# A nanobody against DsrE, side chain by side chain

Our target is the sulfur reduction protein DsrE from Euzebya, possibly a single domain of it: MRTTVLLSAGDCWPLHLSALLSQKGEEVTVVLLDRGADLARPAHPSNDRVATALAAGAAVLVDTDALRRRGIPPTAVADGIKPTDIPSVGDLLVDATDKAVWL

Our starting binder is this nanobody: DVQLVESGGGLVQAGGSLRLSCAASGFTISSDFMYWGRQAPGKGREWVSGINGGDGMPAYASSVKGRFTISRDNAKNTLYLQMNNLKPEDTALYYCARLPRGSIFSNYWGQGTQVTVSS

Backbone model:
Amino acid sequence: MRTTVLLSAGDCWPLHLSALLSQKGEEVTVVLLDRGADLARPAHPSNDRVATALAAGAAVLVDTDALRRRGIPPTAVADGIKPTDIPSVGDLLVDATDKAVWL
Amino acid sequence: DVQLVESGGGLVQAGGSLRLSCAASGFTISSDFMYWGRQAPGKGREWVSGINGGDGMPAYASSVKGRFTISRDNAKNTLYLQMNNLKPEDTALYYCARLPRGSIFSNYWGQGTQVTVSS
């Protein structure tokens, strides 16, 4: 099962869900969009939730346009989070996703 | 019931134009992420273009940027794809798709509309 979680509201609970799904054997990709890009900062209070999702085997991506709009330099992105853009997320959704949720 | 109905496909010569429509019912397109995908015979699915429900910002695959324009008419609850300067490699079944905010869903694809570009 390939599940894509789009995180735009900035809440951290979907990272916990993503870790649980990964532990159950799903192929999980989390995409940080809009306000969700704040979760990419190492100093963010929920940064341990990102680390937990990565450790469980989930991929975590952040939209570089969202980073720019929020004033987050690429050097201030937590380890393990990889850059993406909207066209790449589109390809993920159409070609590599069985279920999606946007939170 | 949620329904997406694609139309506007057809046979067109290279260099020509077509406008695809995706009529939505059972939900309001202005709040969701809406996108167009396509599938050529014997190939995998390809994302073409999408439009964000919130700010309305469009995005395009590199293969179509500058030639295709996505838009929506919220009053008609309809998504459009204007395709200009069509090429034979644009030949595919085109479908629209919805990604609703706040819900978990299986990836839903309409039946699509065929676009055939002859040289």

The site spans a helical stretch of the target, from Ile86 to Asp95, and a strand from Lys99 to Leu103. The binder's framework Trp47 lies across the helix, while its Tyr35, Arg45 and Trp109 gather around target Val94. Its CDR3 loop meets the strand, where binder Gly102 and target Trp102 share a backbone hydrogen bond.

All structures and binding effects here come from computation, and none has been measured. Numbering runs sequentially along each chain, without an antibody scheme. Every edit is in the binder, and each trial is compared with the best design so far, which we call the reference.

## CDR3 and CDR1 around the target's Trp102

We begin with Phe105Val in CDR3, where the phenylalanine only grazes target Lys99 and Ala100. With this edit, the binder is predicted to hold the target about as tightly as the reference does, so we keep the start. Val105 makes a backbone hydrogen bond with target Ala100, and binder Arg45 gains one to the backbone of target Val94. New hydrogen bonds, then, need not mean a better design.

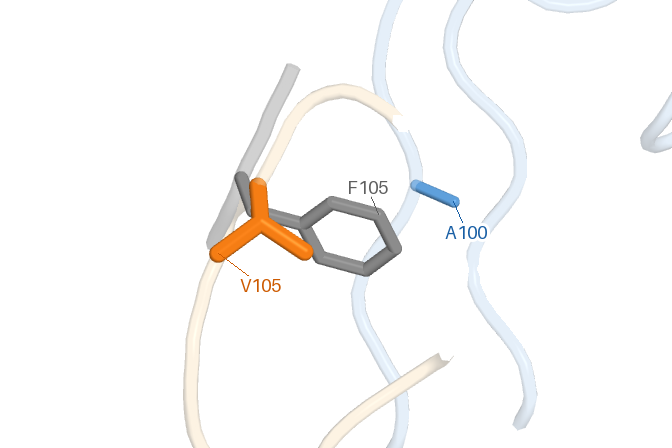
Phe105Val beside target Ala100, with the old side chain in gray, the new one in orange and the target in blue. The close-ups each come from a single predicted structure, whose polar contacts are dashed; only those that persist from model to model count as bonds in the text.

Next comes Ser31Val/Asn107Met. Ser31, in CDR1, brushes target Trp102, and Asn107, in CDR3, brushes target Leu93. The variant's predicted affinity is lower than the reference's, and we drop it. It has no reliable modelled placement, so we cannot read its contacts or say from this trial which edit is responsible.

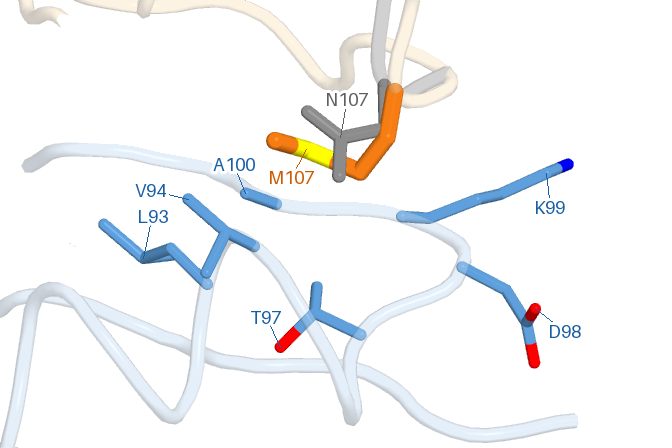
Asn107Met with target Leu93, Val94, Thr97, Asp98, Lys99 and Ala100.

Ser31His changes only that serine at the fringe of target Trp102. Set against the reference, its computed binding is indistinguishable, and serine stays. Histidine hardly reaches the tryptophan either, which probably explains why it matters so little.

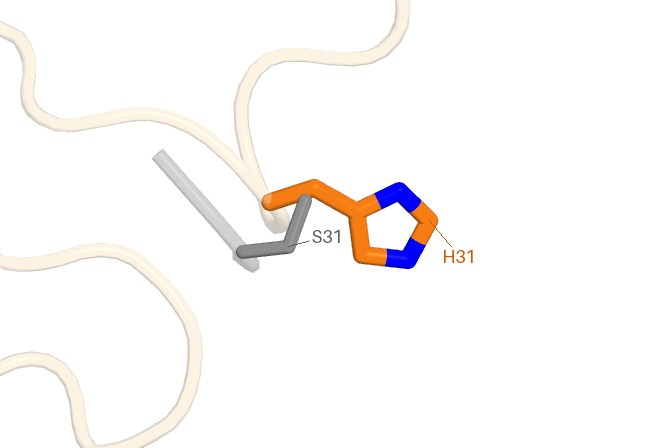
Ser31His, with no target residue near enough to draw.

Now take Arg101Pro in CDR3. The arginine hydrogen-bonds to target Ser8 and rests against target Trp102. This binder is predicted to bind far more loosely than the reference, and its position on the target is uncertain. Proline cannot donate a hydrogen bond and restricts the backbone, so it may both remove contacts and disturb the pairing made by binder Gly102 next door.

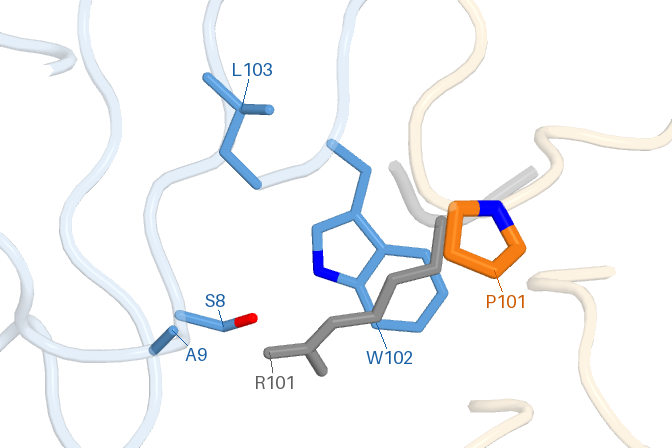
Arg101Pro with target Ser8, Ala9, Trp102 and Leu103.

Arg101Leu replaces the same arginine, with its contacts to target Ser8 and Trp102, by a branched hydrocarbon. Predicted affinity is lower than the reference's, again without a dependable structure. Leucine is easier on the backbone than proline, which may explain the smaller penalty, but both results suggest that arginine's reach and polar tip are useful. We keep Arg101.

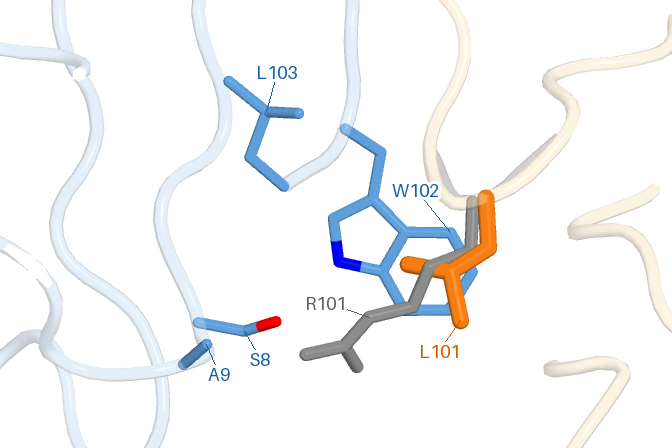
Arg101Leu with target Ser8, Ala9, Trp102 and Leu103.

Phe33Leu/Phe105Val edits two loops at once. Phe33, in CDR1, leans on target Trp102, while Phe105 skims target Lys99 and Ala100. Set against the reference, the pair shows superior computed binding and becomes our new reference. Leu33 still meets the tryptophan, and Val105 again bonds to target Ala100, backbone to backbone. Since Phe105Val alone changed little, Leu33 seems to supply the difference, although it may need the valine to do so.

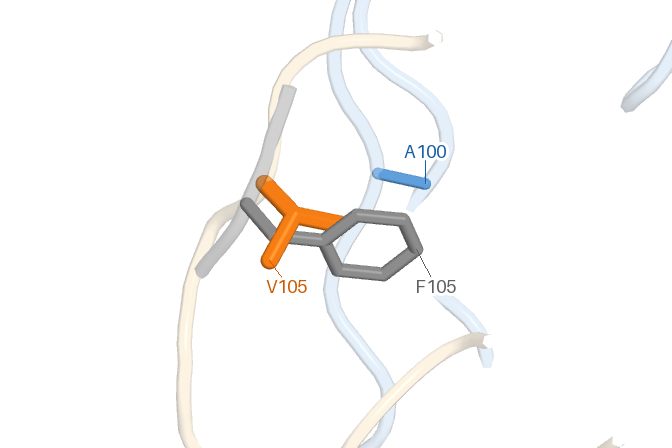
The Phe105Val edit of the pair, beside target Ala100.

## CDR3 along the target's strand and loop, and the CDR1 rim

Ser103Glu puts a negative charge in CDR3, where serine makes only glancing contact with target Ala100 and Val101. The edited binder is predicted to bind more tightly than the reference, and we carry it forward. Glutamate touches those residues just as lightly, so the contacts do not explain the gain.

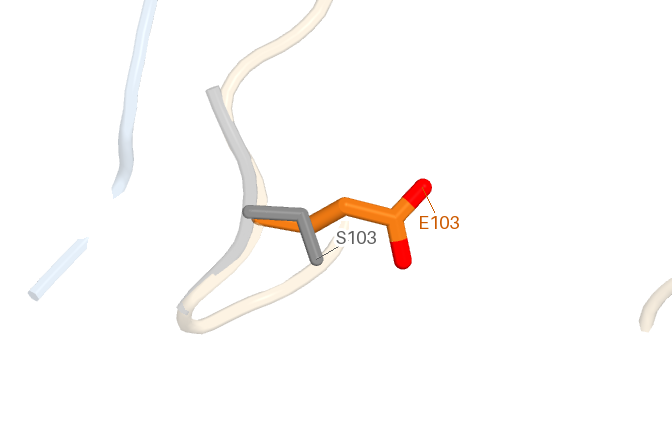
Ser103Glu, with no target residue within drawing distance.

Consider Asn107Asp. In the current reference, this asparagine hydrogen-bonds to the backbones of target Leu93 and Thr97, and it both lies against target Asp98 and pairs with its backbone. Predicted affinity falls below the reference's, so asparagine stays. Aspartate keeps only the backbone pairing. The two side chains are nearly the same shape, but aspartate lacks the amide that can donate to carbonyl oxygens, and that is the likely cost.

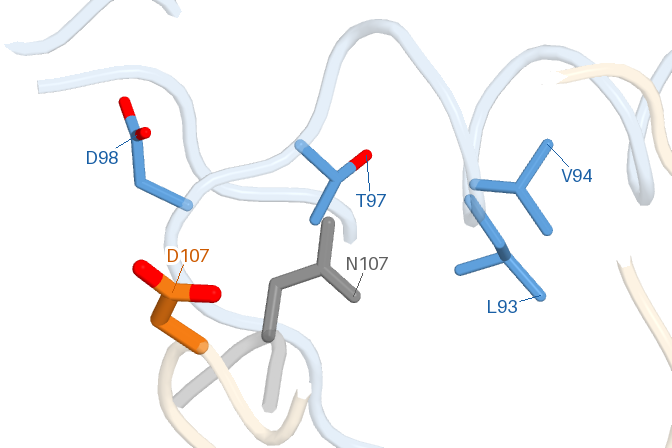
Asn107Asp among target Leu93, Val94, Thr97 and Asp98.

Val105Leu lengthens the residue whose backbone pairs with target Ala100. Compared with the reference, its modelled binding is inferior, and we retain valine. The hydrogen bond survives, so the contacts offer no clear cause. Perhaps valine, which branches close to the backbone and favors extended conformations, better suits this version of the loop.

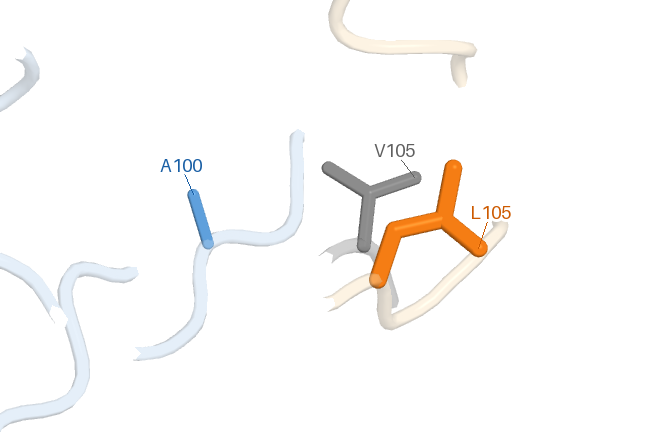
Val105Leu beside target Ala100.

One residue along is Ser106Tyr, where the serine scarcely meets target Asp98 and Lys99. This binder is expected to grip the target more tightly, and it becomes the reference. Tyrosine settles against target Lys99, while binder Ile104 loses its contact with target Val101. A ring offers a broad surface to lysine's long hydrocarbon stem, which plausibly outweighs that loss.

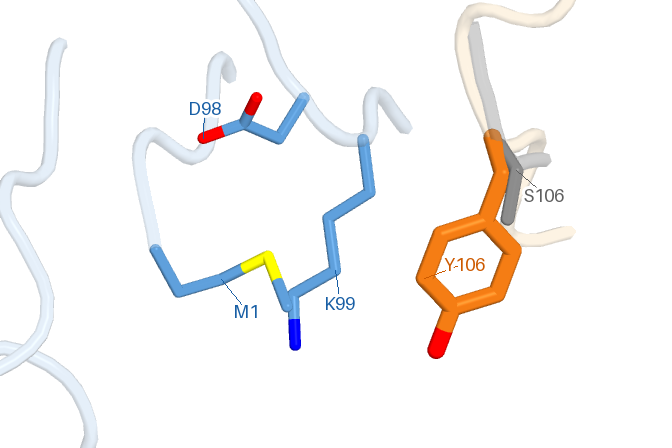
Ser106Tyr with target Met1, Asp98 and Lys99.

Back in CDR1, Ser31Asp adds a charge where serine just reaches target Trp102. Predicted affinity is similar to the reference's, and the edit is set aside. Aspartate remains equally peripheral, much as histidine did.

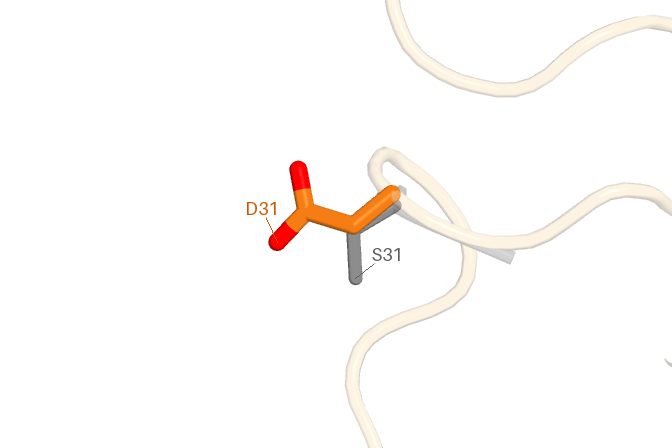
Ser31Asp, with no target residue close enough to show.

Val105Phe restores the starting residue where valine pairs with the backbone of target Ala100. Set against the reference, its computed binding is far inferior, so valine stays. Phenylalanine keeps the hydrogen bond and even presses against the alanine, but binder Leu99 loses contact with target Val101.

Remember that these two residues were about equivalent in the starting design. The binder now carries Leu33, Glu103 and Tyr106, and one reading is that its loop has less freedom to accommodate a large ring in their company. An edit's effect can depend on the rest of the sequence.

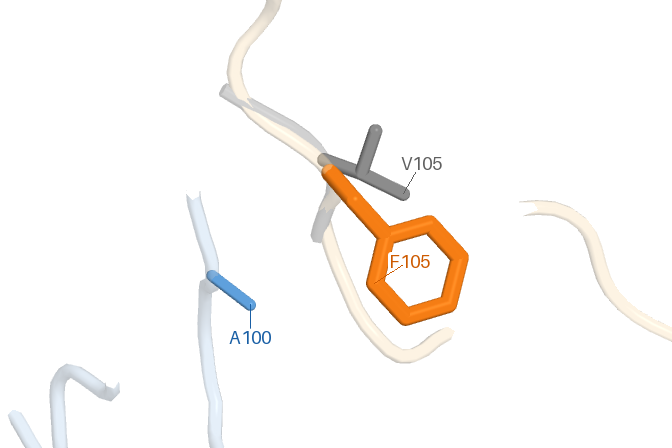
Val105Phe beside target Ala100.

With Asn107Glu we return to the asparagine, which now bonds to the backbones of target Leu93, Val94 and Thr97 while keeping both contacts with Asp98. The variant is predicted to bind more loosely than the reference and is dropped. Glutamate preserves the contacts with target Asp98 but loses the other hydrogen bonds, and it brings two negative charges close together. Both acidic replacements point toward the need for a side-chain donor here.

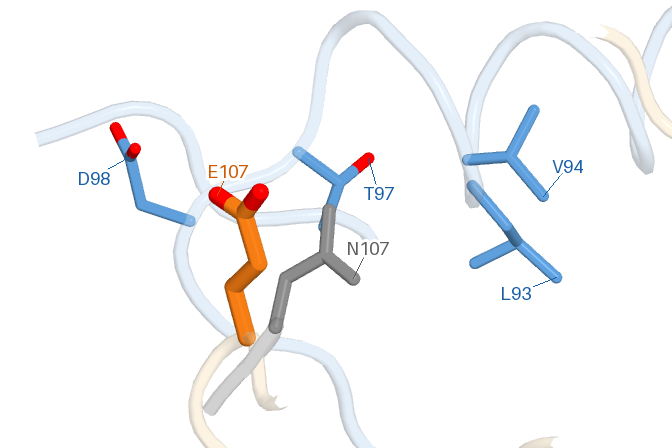
Asn107Glu among target Leu93, Val94, Thr97 and Asp98.

## CDR2 and the target's helical face

Gly53Phe introduces a ring in CDR2, where glycine has no consistent contact with the target. Predicted affinity is higher than the reference's, and we adopt the edit. Phe53 nestles against target Ile86, Val89 and Leu93, and binder Asp55 now touches target Arg69 and forms a salt bridge with it.

There are trades elsewhere. Binder Leu99 exchanges target Leu6 and Val101 for Leu93, and binder Arg45 loses a backbone hydrogen bond to target Asp95. Covering the hydrophobic patch probably drives the gain, although the wider rearrangement may contribute.

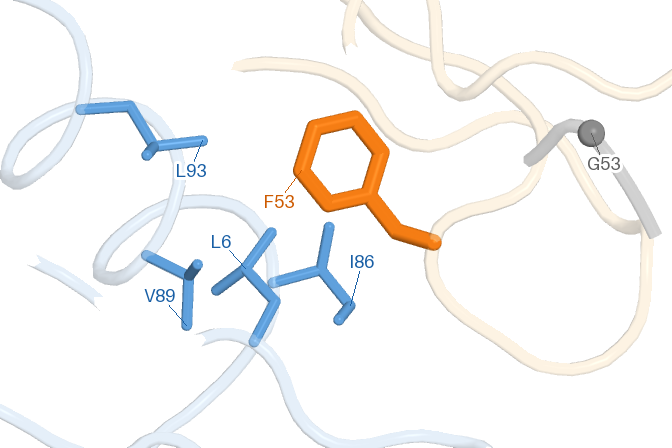
Gly53Phe with target Leu6, Ile86, Val89 and Leu93, the previous binder superimposed on the new pose.

## The rim beside the target's Trp102

Ser31Val, this time alone, replaces the serine that grazes target Trp102. Beside the reference, its computed binding is indistinguishable, and we leave serine in place. Valine makes the same faint contact. This points to Asn107Met as the trouble in the earlier pair, though the reference has changed since then.

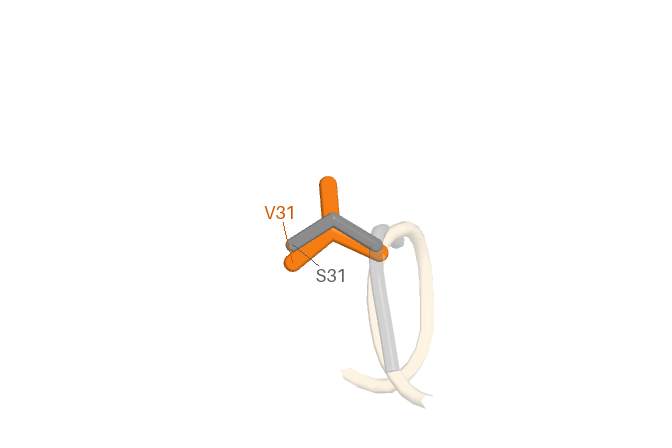
Ser31Val, with no target residue near enough to appear.

Pro100Trp puts a large aromatic group in CDR3, where proline only skirts target Trp102. The binder is predicted to bind about as well as the reference, so proline stays. The new ring hardly engages the target, while binder Leu99 gains target Trp102 and gives up Leu93. Extra bulk seems to offer little unless it finds a surface to cover.

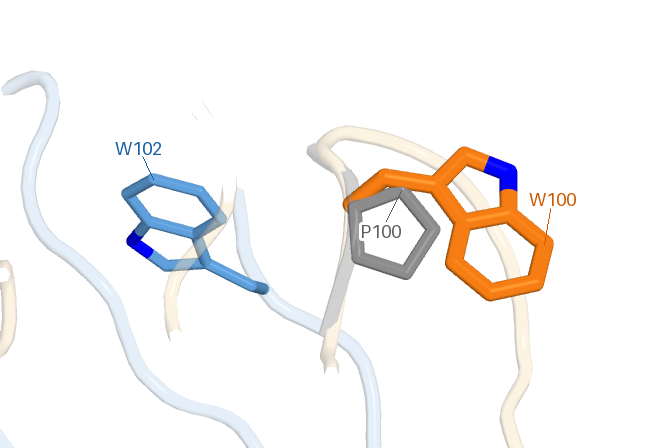
Pro100Trp beside target Trp102.

## The interface as a whole

The best design overall is Phe33Leu/Gly53Phe/Ser103Glu/Phe105Val/Ser106Tyr. Its predicted binding is far better than the start's, and its interface is modelled with confidence.

Here is its sequence: DVQLVESGGGLVQAGGSLRLSCAASGFTISSDLMYWGRQAPGKGREWVSGINFGDGMPAYASSVKGRFTISRDNAKNTLYLQMNNLKPEDTALYYCARLPRGEIVYNYWGQGTQVTVSS

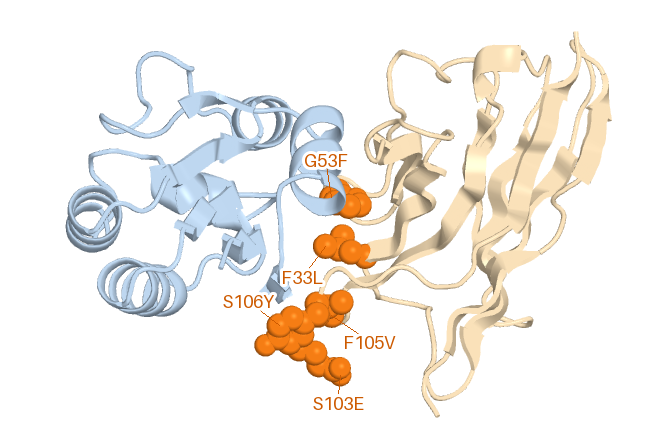
The final complex, with the target in pale blue, the binder in pale orange and the side chains that differ from the start as orange spheres.

So what does this target want? On its helix, the predictions favor broad hydrophobic cover. Binder Phe53 covers target Ile86, Val89 and Leu93, with binder Asp55 meeting target Arg69 nearby. Binder Tyr35, Arg45, Trp47 and Trp109 surround target Val94, though no trial tests them.

Along the strand, the predictions favor a CDR3 that pairs backbones through Gly102 and Val105. They prefer a long, polar arginine at binder position 101, which in the final design lies against target Trp102 and bonds to the backbone of target Leu103. They also prefer a compact valine at 105 together with leucine at 33, a tyrosine ring at 106 against target Lys99, and a neutral amide at 107 to reach the target's backbone. Glutamate at 103 is favored for reasons the contacts leave open.

The same predictions argue against proline or leucine at binder position 101, acids and probably methionine at 107, and larger side chains at 105 once the surrounding edits are in place. At the rim, the replacements tried at binder positions 31 and 100 make little predicted difference.